# Fitting a minibinder to the helices of a MarR-type protein

How does a small protein cover a greasy surface that is interrupted by carboxylates? That is the problem posed by this mostly helical site on an HTH marR-type domain-containing protein from Actinomycetes. A binder has to bury hydrophobic side chains without leaving the neighbouring charges short of water or partners.

Target sequence: MPDQSSRASAIADLMRAGRENSRLSMVFRYAIAERLGLTVSDLECLDYLADVDSATAGQIAERTNLTTGAVTSMLRRLQQAGYLTTERDPADRRRVIVTIRPERIPELERPYERFAERVGRLIEGYRVEEVMLLVRHFGRMQAMYLAELDRLRDEDTTQSA

The starting binder, 63 residues of strands and loops: MPRDIEIEDAYEEETDEGTYLVVFYRYRGRPKPALINLDDPSAPIVVIRVPFGGDLEIEYVPR

Predicted starting complex, target first:
Amino acid sequence: MPDQSSRASAIADLMRAGRENSRLSMVFRYAIAERLGLTVSDLECLDYLADVDSATAGQIAERTNLTTGAVTSMLRRLQQAGYLTTERDPADRRRVIVTIRPERIPELERPYERFAERVGRLIEGYRVEEVMLLVRHFGRMQAMYLAELDRLRDEDTTQSA
Amino acid sequence: MPRDIEIEDAYEEETDEGTYLVVFYRYRGRPKPALINLDDPSAPIVVIRVPFGGDLEIEYVPR
Repeated sequence: MPDQSSRASAIADLMRAGRENSRLSMVFRYAIAERLGLTVSDLECLDYLADVDSATAGQIAERTNLTTGAVTSMLRRLQQAGYLTTERDPADRRRVIVTIRPERIPELERPYERFAERVGRLIEGYRVEEVMLLVRHFGRMQAMYLAELDRLRDEDTTQSA
Repeated sequence: MPRDIEIEDAYEEETDEGTYLVVFYRYRGRPKPALINLDDPSAPIVVIRVPFGGDLEIEYVPR
């Protein structure tokens, strides 16, 4: 039977690793944004658009945690810089659909391209059962974060009313 | 198949929970390893992505 002291040590190691990974991930994101002459919010917007092809301004606001006004300003700036285009939604002309210019994606990827390749090789080295354990863990953490962010927004709204 | 998809490798792996198709592909040059449970067609596709400047993210893509 596993030693309770050994289990406690493993949990402490997991928590320490999780904290350091979160800190380094943030540091890396800022470093890439600076290298590209973008803000972290700009980079997050373009990252989202590169994956989903297109999105509404509302979806971008939710992803970036920016106000509608800040998103509008960001999108205008990024459009003028040639990273994205906008068009009215044919199904609802009051909505604006935002699409990344796909020819600009390699430029955005280049500063971290080697890191992304190494991550791919790391994943390839795991068995599917090991990957699925990580998927379940991060999925549960994601759900917990989303629930807590919603609670904080509800508290802000209640306090303001 | 259209839309800038490039498949780099694919293989099947048997597990105690079923047979998975493991696909290493790129979408618009961005690596996106994917896991597809071949024994449960209702299960979403698990996609692992590396965002710009990023850590790993897990996406569930409905079938």

All structures and outcomes here are computed predictions, and none comes from an assay. Each mutant is made from the best design so far, the incumbent, and judged against it.

## The sheet and the basic residues beside it

The first mutant combines Y11H and L35G. The binder's Tyr11 only grazes target Glu124, while Leu35, on the third strand, rests against target Val131. The pair is predicted to destabilize the complex severely, and no reliable pose emerges. Glycine removes a hydrophobic contact and suits strands poorly, a plausible cause, though the swaps are not separated.

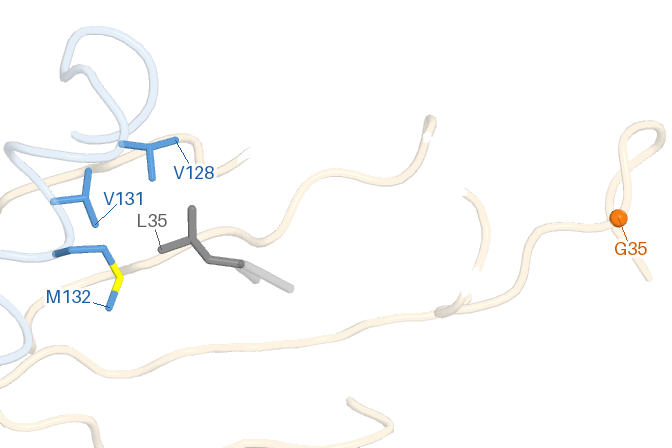
L35G overlaid on the incumbent's pose near target Val128, Val131 and Met132, with the old side chain gray, the new residue orange and the target blue. Here and below, any dashes link polar atoms that lie close in one sampled model; the discussion ignores those that don't recur across predictions.

Y27H and I58V alter binder residues that lie against target Asp51 and Val135, respectively. Predicted binding is essentially unchanged, so the incumbent stays. The histidine only brushes Asp51, and the valine still reaches Val135, suggesting some tolerance for smaller side chains.

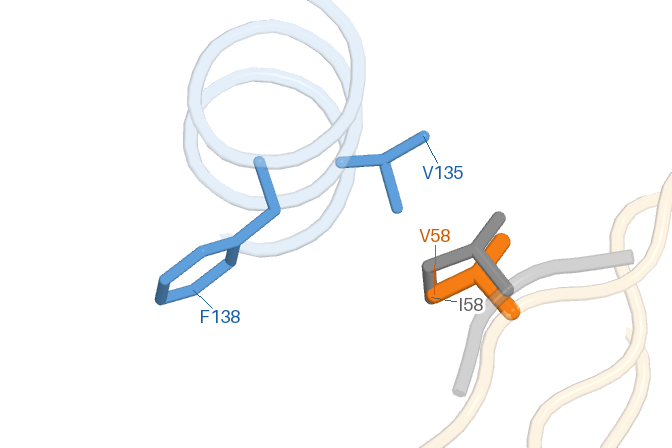
I58V beside target Val135 and Phe138.

Next come Y20Q, R30K and L35R. Binder Tyr20 and Leu35 cover target Val128 and Val131, while binder Arg30 forms salt bridges to target Asp47 and Asp51. This mutant is predicted to bind far worse and cannot be placed with confidence. Polar groups facing two valines are probably costly, and lysine may not reproduce arginine's hydrogen bonding.

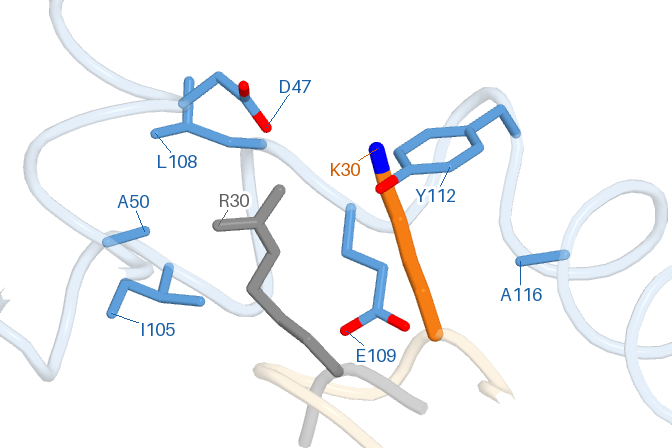
R30K overlaid on the incumbent's pose, with target residues including Asp47, Ala50 and Ile105.

R30K returns alongside T15K and V50L. Binder Thr15 touches target Val128 and Glu129, and binder Val50 nestles among target Tyr112, Ala116 and Val119. The trio is predicted to weaken binding greatly, again leaving no dependable pose. The shared R30K falls under suspicion, but leucine might also crowd a space that fits valine.

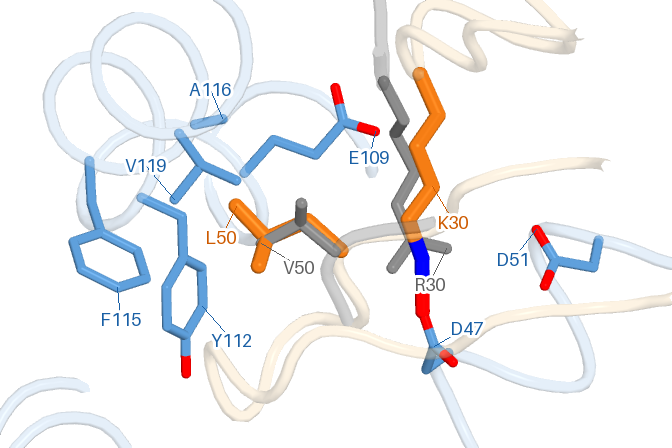
R30K and V50L, with target residues including Asp47, Asp51, Tyr112 and Val119.

R28K and I58L are both chemically conservative. Binder Arg28 pairs with target Asp53 and leans on Ile105, while binder Ile58 meets target Val135. The swaps are predicted to destabilize the complex. With no trustworthy pose, we can only infer that side-chain shape matters at one or both positions.

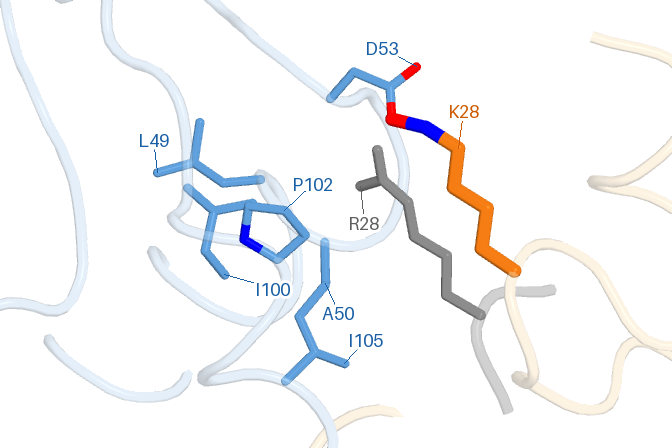
R28K, with target residues including Ala50, Asp53 and Ile105.

## The loops facing target Glu109

G29H adds a side chain where the binder's glycine just reaches target Glu109. Predicted binding stays about level, and the starting design remains the incumbent. The histidine skims target Pro106 and Glu109, apparently burying too little to matter.

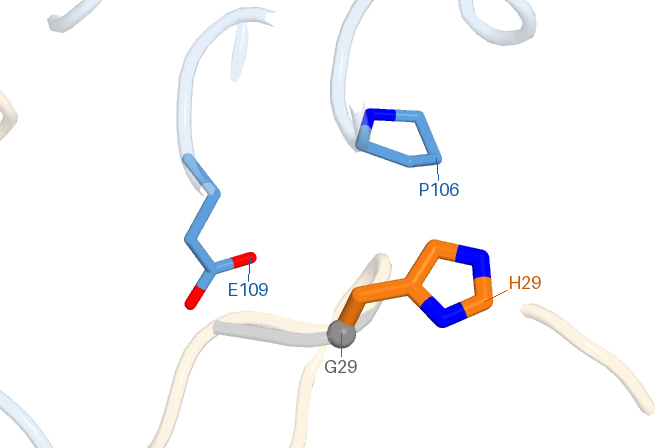
G29H near target Pro106 and Glu109.

Y27H is now paired with F52Y. Binder Tyr27 contacts target Asp51, and binder Phe52 occupies a pocket lined by target Leu43, Leu46, Asp47, Ala50, Leu108, Glu109 and Tyr112. The mutant is predicted to bind better and becomes the incumbent. Tyr52 keeps most of those neighbours, and binder Pro31 and Pro33 pick up target Ala116 and Ile123, although binder Arg30 loses its bridge to Asp51. A hydroxyl may suit this partly acidic pocket, but neither swap is tested alone.

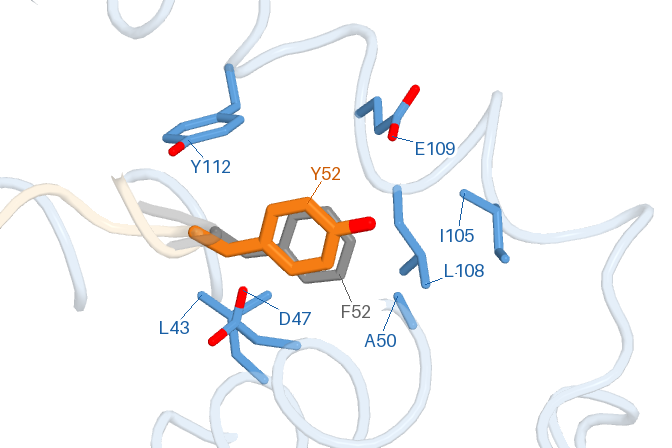
F52Y among target residues including Leu43, Asp47, Glu109 and Tyr112.

## The outer strands and the target's helical face

Y60R replaces a binder tyrosine lying on target Val135. The predicted stability of the complex hardly moves, and the swap is not kept. Arginine hydrogen-bonds to the backbone of Val135, perhaps an even trade for the ring's packing.

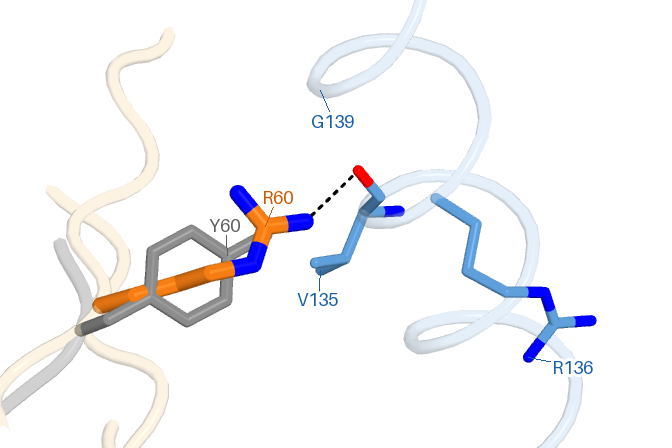
Y60R with target Val135, Arg136 and Gly139.

E13K comes with P33L. Binder Glu13 sits against target Val128 and hydrogen-bonds to its backbone, while binder Pro33 touches target Ile123. Together the swaps are predicted to weaken binding. Lysine keeps the packing but loses the hydrogen bond, binder Tyr20 slips off Val128, and the leucine makes only glancing contacts. A likely reason is that lysine cannot accept a bond from a backbone amide as glutamate can.

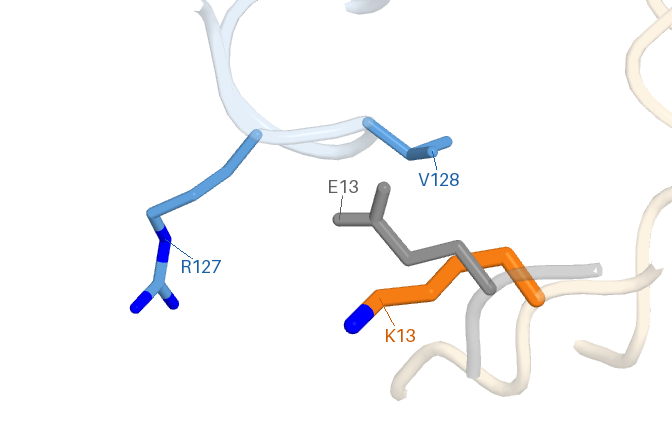
E13K beside target Arg127 and Val128.

V46M, I48V and D55S span two patches. Binder Val46 and Ile48 both contact target Val135, with Ile48 also reaching target Ile123. Binder Asp55 bonds to target Ser25 and Arg29. The mutant is predicted to bind much worse, with no convincing pose. Disturbed strand packing or lost polar contacts could be responsible, and this mutant cannot distinguish them.

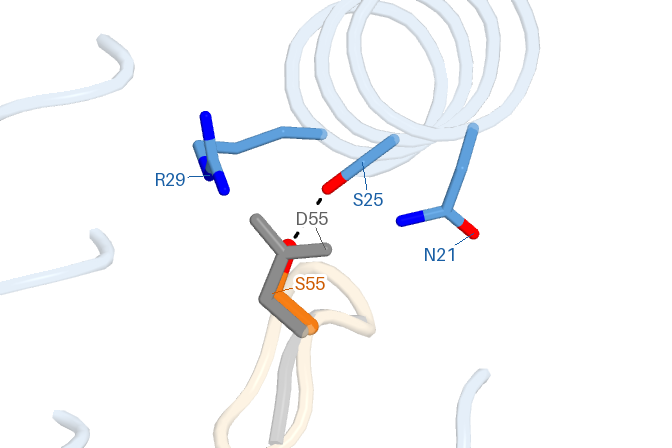
D55S with target Asn21, Ser25 and Arg29.

D9K reverses the charge of a binder aspartate that sits close to target Glu124. It is predicted to stabilize the complex and is carried forward. The lysine lies along Glu124 and forms a salt bridge with it. This swap stands alone, so the gain belongs to it, most likely because repulsion becomes attraction.

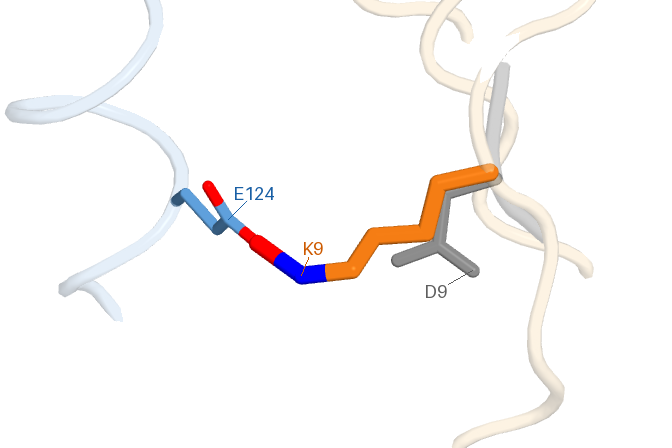
D9K opposite target Glu124.

F24W, A43K and Y60R follow. Binder Phe24 rests on target Glu124, binder Ala43 has no consistent partner, and binder Tyr60 lies on target Val135. The set is predicted to strengthen binding, and all three enter the incumbent. Tryptophan spreads across target Gly120, Ile123 and Glu124, whereas the lysine finds no partner and the arginine scarcely reaches Val135. The broad indole, covering the space over a helical glycine, is the most plausible contributor, though it is not isolated.

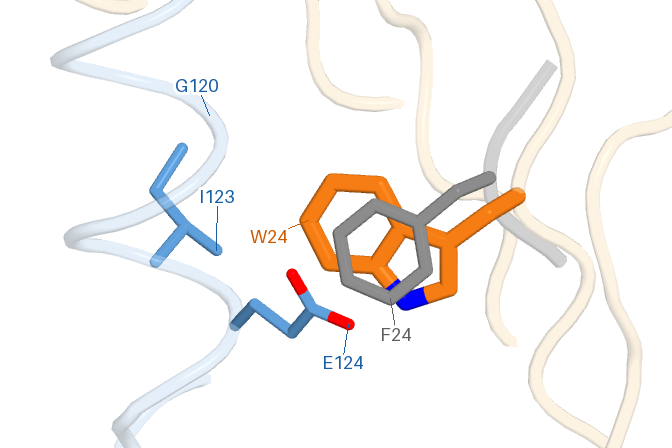
F24W against target Gly120, Ile123 and Glu124.

## The pocket loop and the last strand

Y52F and G53S alter adjacent binder residues. In this incumbent, Tyr52 hydrogen-bonds to target Glu109 from within the pocket, and the backbone of Gly53 bonds to target Ser25. The mutant is predicted to bind worse. Both bonds disappear, and the new serine leans on target Arg29. Losing the tyrosine hydroxyl, glycine's backbone freedom, or both could explain it.

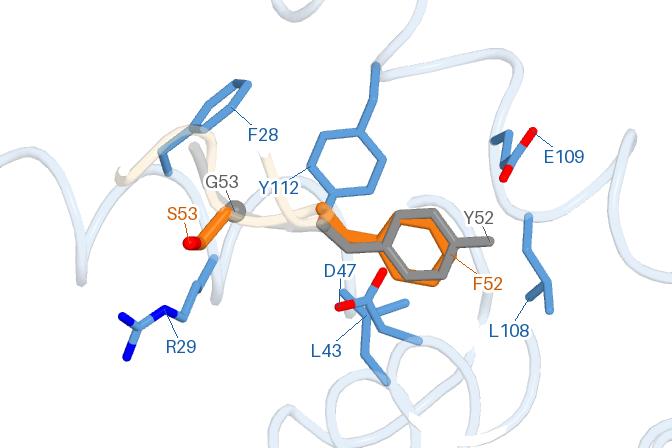
Y52F and G53S, with target residues including Arg29, Asp47, Glu109 and Tyr112.

P33L and I58V now appear together. Binder Pro33 by this point only grazes target Ile123, and binder Ile58 contacts target Val135 and Phe138. The pair is predicted to stabilize the complex and is kept. The leucine remains marginal and the valine loses Phe138, so their own contacts do not explain the gain. Elsewhere, binder Tyr52 gains target Ala50 and binder Leu56 gains target Val119. Tolerance of P33L here points toward E13K as the earlier liability.

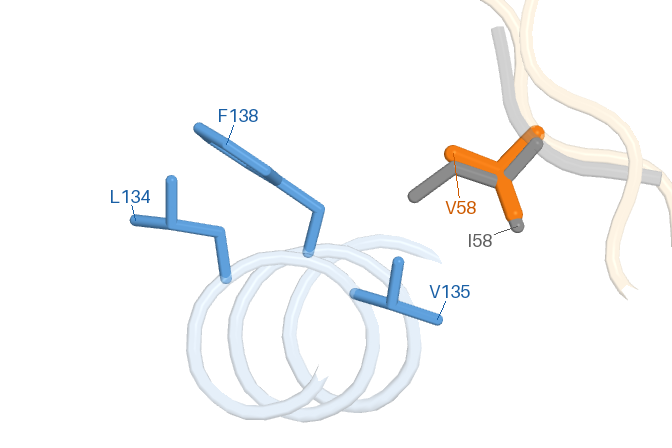
I58V near target Leu134, Val135 and Phe138.

## The loops by target Glu129 and Arg29

The next swaps are D16S, D55G and V58I. Binder Asp16 makes a backbone hydrogen bond to target Glu129 but brings a like charge close. Binder Asp55 engages target Ser25 and Arg29, and binder Val58 touches target Val135. This mutant is predicted to bind better and takes over as incumbent. Serine keeps the backbone bond and adds its own to Glu129, isoleucine recovers target Phe138, and glycine gives up the aspartate's contacts. Relieved repulsion and restored packing may outweigh that loss, which also makes D55S a less obvious culprit earlier.

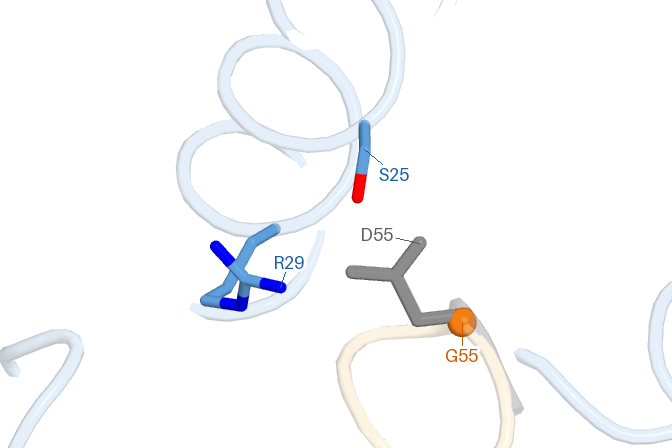
D55G with target Ser25 and Arg29.

T15V and P51I introduce branched hydrophobic side chains into two loops. Binder Thr15 sits against target Val128 and Glu129, while binder Pro51 lightly touches target Asp47 and Tyr112. The pair is predicted to weaken binding sharply. Valine keeps threonine's neighbours, isoleucine settles against Asp47, and binder Leu56 loses target Ile123. These modest shifts do not account for so large a drop, though removing proline may loosen the pocket loop.

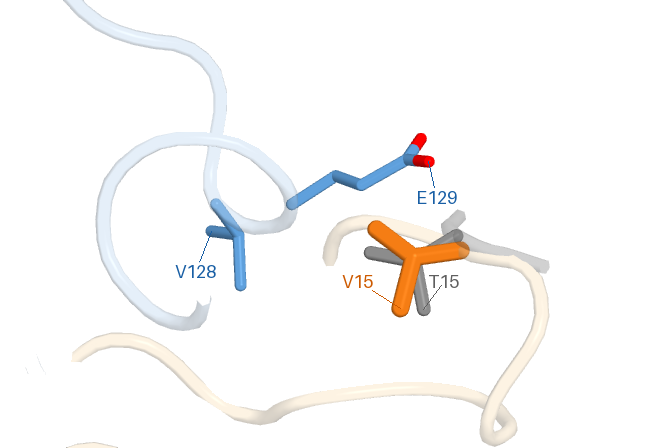
T15V beside target Val128 and Glu129.

## The whole interface

The best design overall is predicted to bind far better than the start, and its interface is modelled with confidence. It carries D9K, D16S, F24W, Y27H, P33L, A43K, F52Y, D55G and Y60R, with position 58 back to isoleucine.

Final sequence: MPRDIEIEKAYEEETSEGTYLVVWYRHRGRPKLALINLDDPSKPIVVIRVPYGGGLEIERVPR

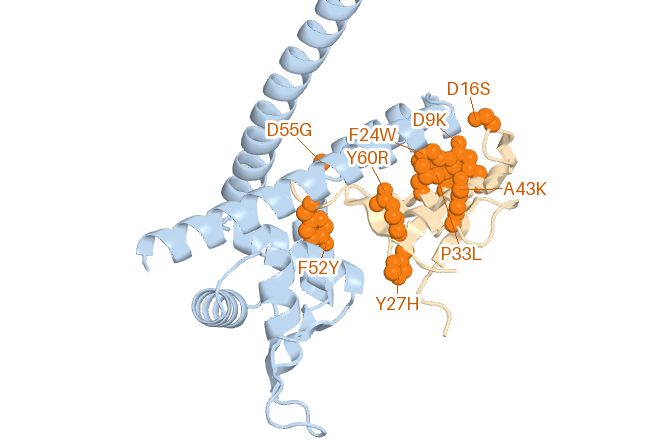
The final complex, with the target pale blue, the binder pale orange and side chains that differ from the start as orange spheres.

The predictions favor an aromatic anchor at binder position 52, probably best as tyrosine, in the pocket between target Leu43, Leu108 and Tyr112. They also favor a broad ring at 24 over target Gly120. Binder Val50 covers the patch around target Ala116, and binder Val46 and Ile58 supply branched hydrophobic side chains for target Val135.

Around these contacts, the favored binder answers acids with cations or neutral donors. Its Lys9 meets target Glu124, its Arg26 meets Glu117, its Arg30, Lys32 and Arg49 cover Asp47 and Asp51, and its Ser16 bonds to Glu129. Positive charge is not favored everywhere, since binder Glu13 appears useful as an acceptor for the target's backbone.

The predictions argue against a carboxylate facing target Glu124. More tentatively, because these swaps come in groups, they discourage replacing binder Leu35 with glycine or a charge, trading Arg28 or Arg30 for lysine, resizing Val46, Ile48 or Val50, and disturbing Thr15 or the Pro51 and Gly53 that flank the anchor.